# Side-chain changes in a minibinder designed against ferredoxin

The target was a ferredoxin from Eubacteriales.

Target sequence: MKTLAELAEIREKNKNKIALRHGLNNIRIVVGMGTCGIAAGARDVLGTFVDEINGTDLIETVTVTQSGCMGDCENEPVVQIIMPEKETVTYVHMNADKAKEVVSQHIKGGCPVAEYMKK

Starting binder sequence: DKELERYKRIVKNLKENASESKLQIIFIVLDLIIMAIEELKEKGGKEAKKLIKKYEDLYEELVDVLLKIVN

In silico complex, binder last:
Amino acid sequence: MKTLAELAEIREKNKNKIALRHGLNNIRIVVGMGTCGIAAGARDVLGTFVDEINGTDLIETVTVTQSGCMGDCENEPVVQIIMPEKETVTYVHMNADKAKEVVSQHIKGGCPVAEYMKK
Amino acid sequence: DKELERYKRIVKNLKENASESKLQIIFIVLDLIIMAIEELKEKGGKEAKKLIKKYEDLYEELVDVLLKIVN
């Protein structure tokens, strides 16, 4: 089993390929993975987004990423949807089912899910 | 268990369509598997150890996919 250090070396060697590829993709899904977010279920949210994207043509136009803490812990899990030339949409209190709705309605349908947006 | 089945499905799809475009997803899933293993190690117990082995097998499978892409 490769260690975390060995994986980090492979990731570093390939970081330009990763950055160039995702710089060409126009939609970014960013899941906050701070300590409070992980405790509130951010791992399940991130895994759901990956699952929904990986098996579809969206893999070519959507980048799923993780970040550190994005805001106050009361709102976690937090997800940001970033599209070119549009305001970033921030979703709060996310879970796996809400992540599926965001993929269907917002990512595929172009229509932000107002109910889950940060106020 | 439910989480393991999600990652199995993702890894299967990655194996079928391995390419450099998948590198970010592969690293995310590797991180998710490691987090699941660490959580199970904290729980402990016989059932957790059995599940850890399944996650470790999947981890190695995904590492093999990664190495095919970068080598």

All structures and binding outcomes reported here were predicted by computer, and none was measured experimentally.

Trial 1. E3P, in the binder's first helix, left predicted affinity essentially unchanged from the starting design. Glu3 had formed a salt bridge with target Arg43, whereas proline made no lasting contact. That bridge appeared dispensable, perhaps because binder Glu39 also paired with Arg43. The starting design remained the baseline.

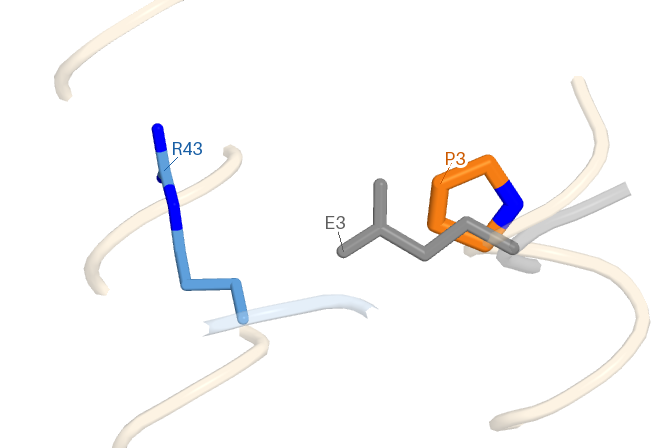
E3P near target Arg43, with the old side chain in gray, the new one in orange and target residues in blue. Here and below, any dashes link polar atoms that lie close in one sampled model; the text goes by what most predictions agree on, which may be fewer bonds.

Trial 2. S21K, in the second helix, was predicted to boost binding. Serine had rested against target Arg21, while the longer, positively charged lysine reached target Glu60 and formed a salt bridge. This charge pairing probably helped, although hydrogen bonds to target Asn54 also rearranged and binder Ile10 lost contacts. The variant became the baseline.

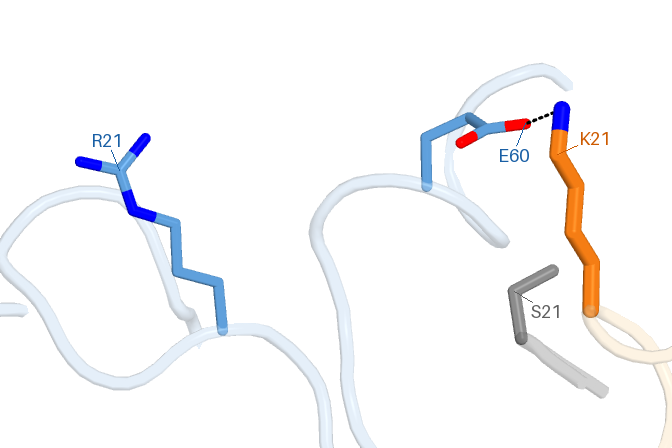
S21K with target Arg21 and Glu60.

Trial 3. I34H, in the second helix, made no appreciable difference to predicted binding. Histidine lay against target Leu4 as isoleucine had, suggesting that this contact did not require an aliphatic side chain. The change was not kept.

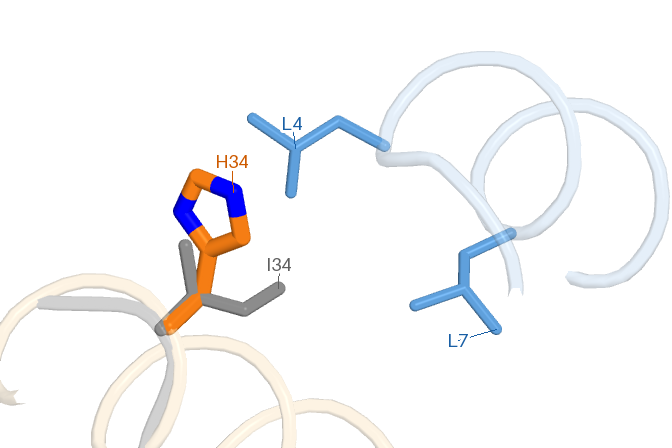
I34H with target Leu4 and Leu7.

Trial 4. With R6M, in the first helix, predicted affinity was higher. Arginine had formed salt bridges with target Asp44 and Asp51 and a hydrogen bond with Thr48. Methionine gave these up but still lay over Gly47 and Asp51, and binder Ile10 regained its contacts with target Val50, Asp51 and Asn54. A flexible, nonpolar side chain may have suited the flat surface at Gly47 and let the helix settle. R6M joined S21K in the baseline.

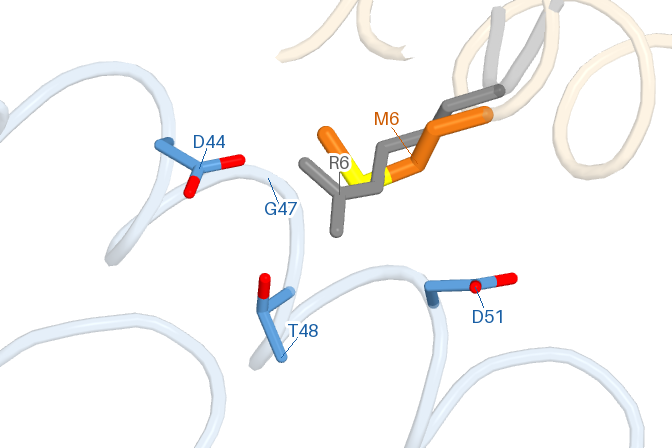
R6M with target Asp44, Gly47, Thr48 and Asp51.

Trial 5. L32I, in the second helix, was predicted to diminish binding. Both isomers touched target Arg43 and Leu46, but nearby binder Ile28 lost contact with target Val64. Isoleucine branches closer to the backbone than leucine and may have fitted this site less well despite being similarly hydrophobic. Leu32 was retained.

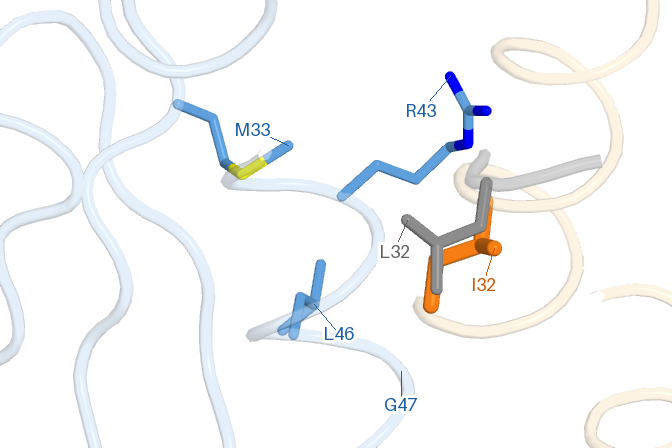
L32I with target Met33, Arg43, Leu46 and Gly47.

Trial 6. Predicted affinity held steady after E60D in the third helix. The shorter aspartate still touched target Met1 but lost the hydrogen bond that glutamate had made to its backbone. That bond seemed to contribute little, and the baseline stood.

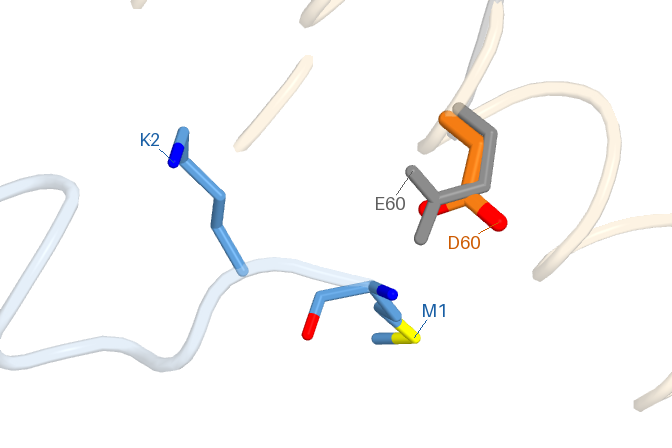
E60D with target Met1 and Lys2.

Trial 7. L14V in the first helix and L23W in the second together lowered predicted affinity. Valine only grazed target Asn54, which Leu14 had contacted. Leu23 had nestled among target Asn14, Lys17 and Ile18, but tryptophan kept only Ile18, and binder Phe27 lost its own contact with that residue. The bulky ring may have crowded the site, though the two effects could not be separated. Neither change was kept.

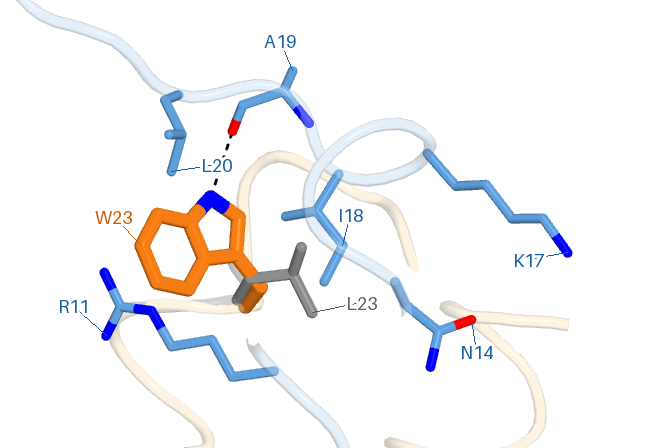
L23W with nearby target residues, including Asn14, Lys17 and Ile18.

Trial 8. The combination of L14E in the first helix and A36E in the second was predicted to diminish binding. Glu14 replaced leucine's nonpolar contact with target Asn54 with a hydrogen bond. Ala36 had only skimmed target Arg43, and glutamate there brought a negative charge near target Asp44. Repulsion was a plausible cause, but the loss of leucine may also have mattered. Both changes were discarded.

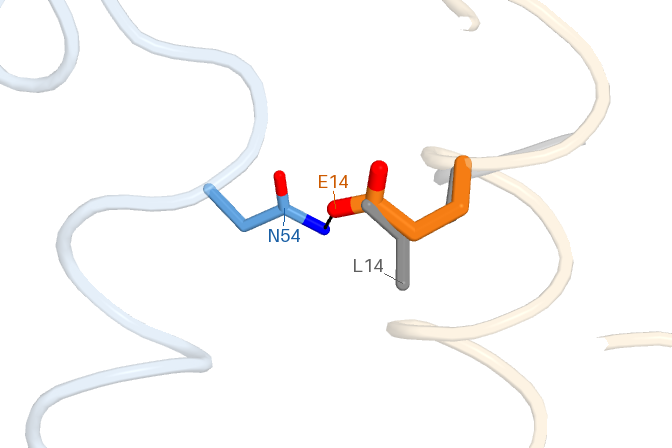
L14E with target Asn54.

Trial 9. For L32E, in the second helix, predicted affinity was much lower. Glutamate still touched target Leu46, turned leucine's contact with Arg43 into a salt bridge and added a hydrogen bond to Gln66. The first helix also shifted its contacts, with binder Ile10 leaving target Val50 and Asp51. The new polar bonds probably could not repay the cost of placing a charge against a hydrophobic surface. Together with trial 5, this suggested that both leucine's shape and its nonpolar character mattered, and Leu32 stayed.

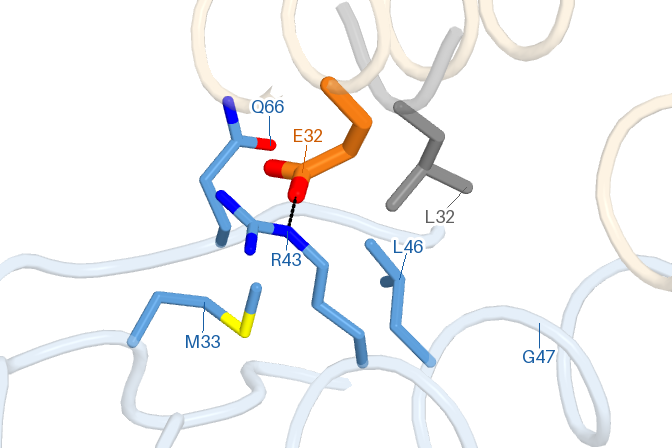
L32E with target Met33, Arg43, Leu46, Gly47 and Gln66.

Trial 10. E20D in the second helix, combined with E60Q in the third, had little effect on predicted binding. Asp20 lost glutamate's salt bridge to target Lys17, and Gln60 lost the backbone hydrogen bond to target Met1, leaving each in only marginal contact. Neither bond appeared essential, in agreement with trial 6 for position 60. The baseline was unchanged.

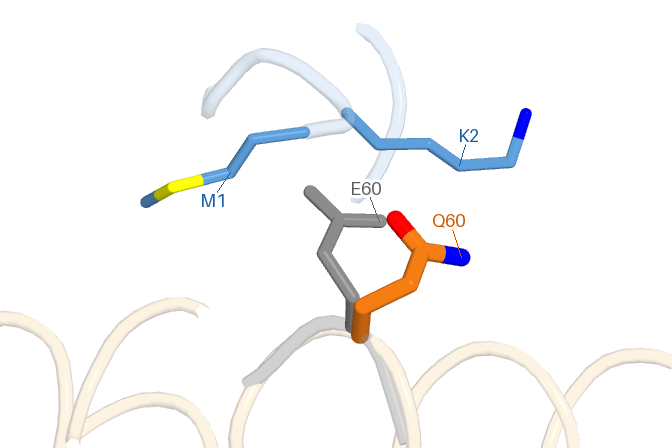
E60Q with target Met1 and Lys2.

Trial 11. K22Y and Q24N, both in the second helix, were together predicted to boost binding. Tyrosine lost lysine's hydrogen bond to target Asn54 but kept the contact with Ile59, a hydrophobic partner suited to an aromatic ring. Gln24 had leaned on target Ile18, whereas the shorter asparagine met His22 and formed a hydrogen bond to the Val64 backbone. Binder Lys21 and Ile28 also gained contacts with target Ile59 and Val50, respectively. The helix may have seated more closely, but neither change was tested alone. Both entered the baseline.

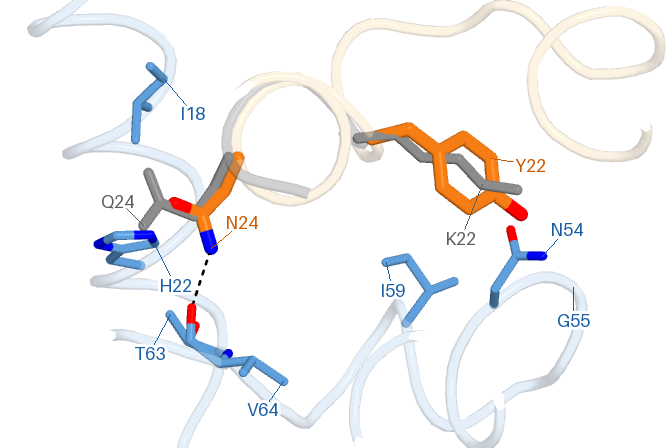
K22Y and Q24N with surrounding target residues, including Ile18, His22, Asn54, Ile59 and Val64.

Trial 12. Predicted affinity was lower when R9L and I10L were introduced into the first helix. Leu9 could not reproduce arginine's salt bridge with target Asp51. Leu10 kept isoleucine's contacts with Val50 and Asp51 and added Asn54, while binder Asn13 lost its hydrogen bond to that residue. Either the missing charge pair or the altered fit could have been responsible. The pair was not carried forward.

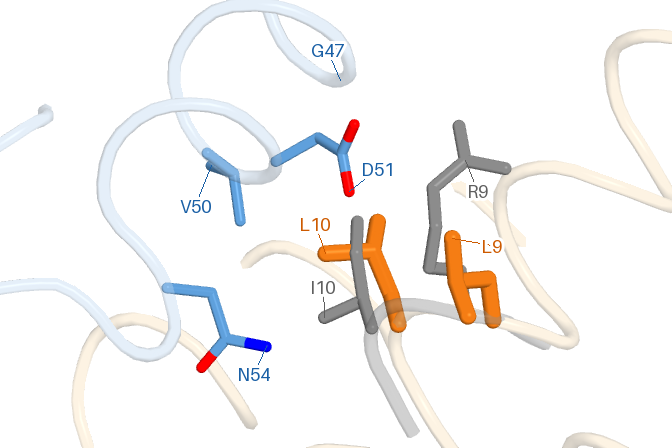
R9L and I10L with target Gly47, Val50, Asp51 and Asn54.

Trial 13. K15R in the first helix and K50R in the third left predicted binding about level. Neither position engaged the target consistently before or after, and both kept their positive charge, so the interface was probably undisturbed. The lysines were retained.

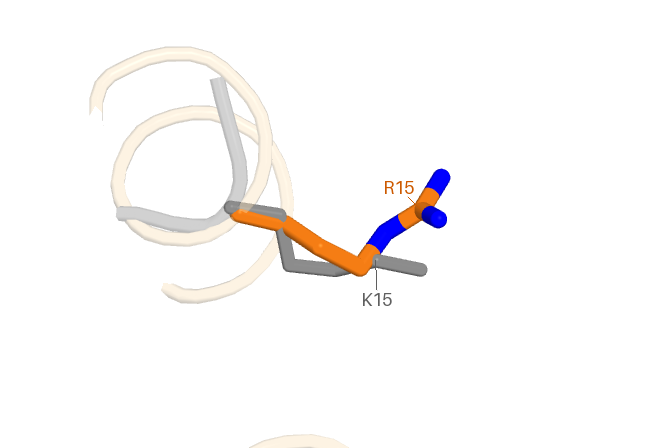
K15R, with no target residue near enough to be shown.

Trial 14. Y59H, in the third helix, produced no clear shift in predicted affinity. Histidine preserved tyrosine's contact with target Met1 and its hydrogen bond to the Lys2 backbone, but rested against Lys2 in place of Leu7. A smaller ring capable of hydrogen bonding apparently served as well. The baseline kept Tyr59.

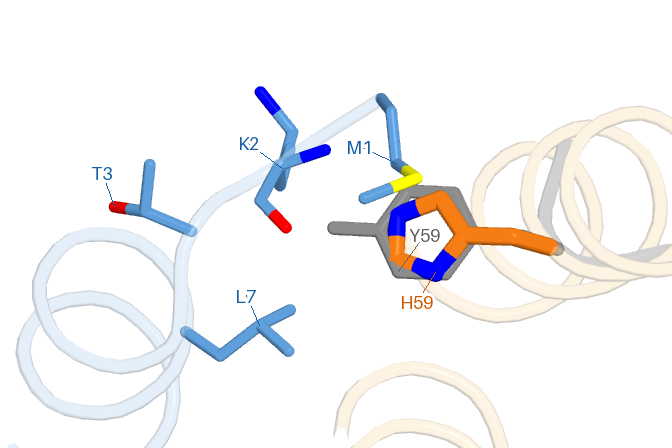
Y59H with target Met1, Lys2, Thr3 and Leu7.

Trial 15. With K2P in the first helix and D31T in the second, predicted affinity was much the same. Binder position 2 had no persistent target contact in either form. Threonine lost aspartate's salt bridge with target Arg11 and its hydrogen bond with Gln66, which it only brushed. The contacts did not explain why this loss was tolerated. Neither change was adopted.

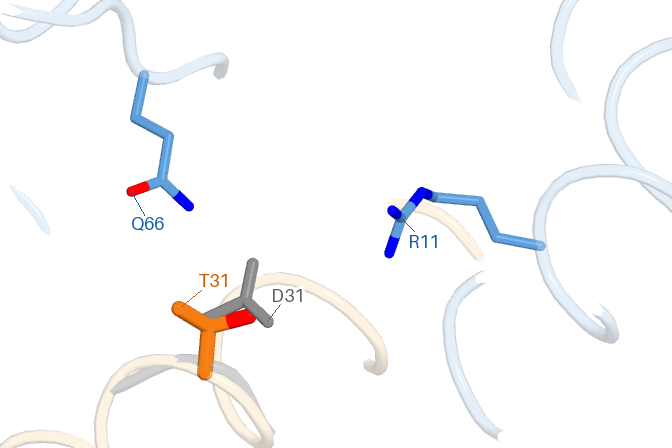
D31T with target Arg11 and Gln66.

Trial 16. L14I, in the first helix, was neutral for predicted binding. In this baseline Leu14 made only glancing contact with target Asn54, and isoleucine did the same, so the exchange probably altered little. Leu14 remained.

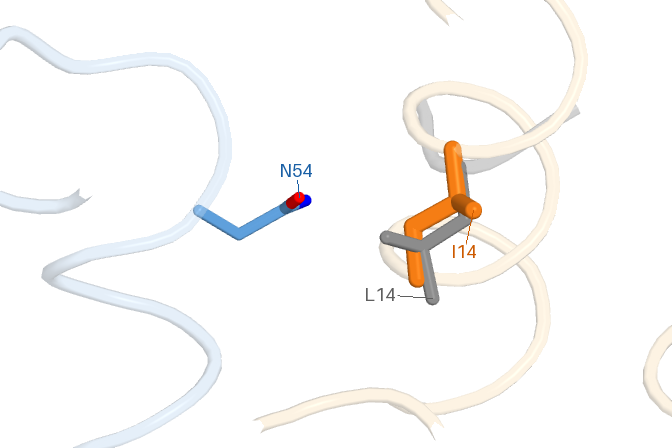
L14I with target Asn54.

Trial 17. I34H, in the second helix, was tried on the updated baseline and again left predicted affinity about where it was. As in trial 3, histidine took over isoleucine's contact with target Leu4. The change was not kept.

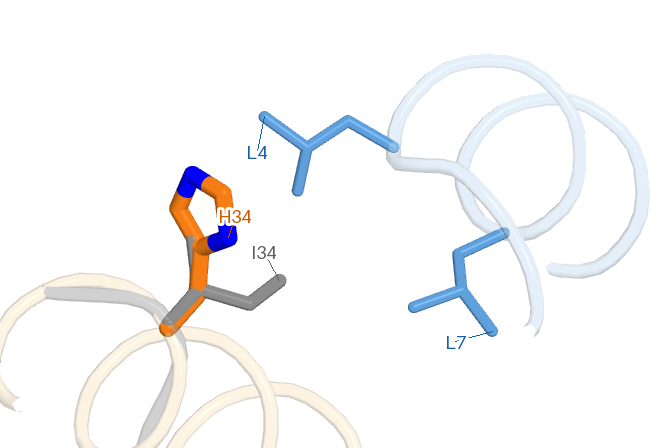
I34H beside target Leu4 and Leu7.

The best design overall carried R6M, S21K, K22Y and Q24N. Its predicted affinity was much higher than that of the starting design, and its interface was modelled with confidence.

Final binder sequence: DKELEMYKRIVKNLKENASEKYLNIIFIVLDLIIMAIEELKEKGGKEAKKLIKKYEDLYEELVDVLLKIVN

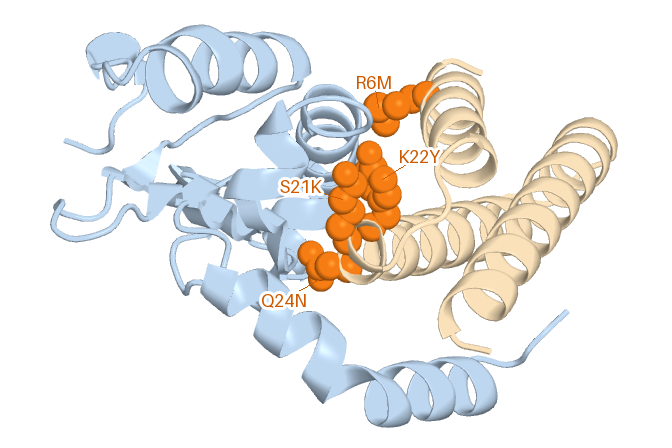
The final complex, with the target in pale blue, the binder in pale orange and side chains that differ from the start as orange spheres.

The predictions favored a binder whose second helix presented a well-fitted hydrophobic face. Leu32, against target Arg43 and Leu46, was the clearest requirement. Binder Leu23, Ile25, Phe27 and Ile28 covered target Ile10, Ile18, Leu46, Val50, Ile59 and Val64, although none of the four was varied alone. Near the start of this helix, the favored residues were a positive Lys21 facing target Glu60 and, as a pair, an aromatic Tyr22 on target Ile59 with a short, polar Asn24 bonded to the target Val64 backbone.

In the first helix, the predictions preferred nonpolar methionine to arginine at position 6, over target Gly47, and supported keeping Arg9 and Ile10 together near target Asp51. The third helix contacted the target's N-terminal region and tolerated the changes tried at positions 59 and 60. Binder positions 3, 20, 31 and 34 were also permissive.

The predictions argued against isoleucine and especially glutamate at position 32. Less certainly, because each came with a change at position 14, they disfavored a bulky ring at position 23 and an acidic residue at position 36 near target Asp44. Overall, they favored close nonpolar fit and selected polar pairings over simply adding salt bridges and hydrogen bonds.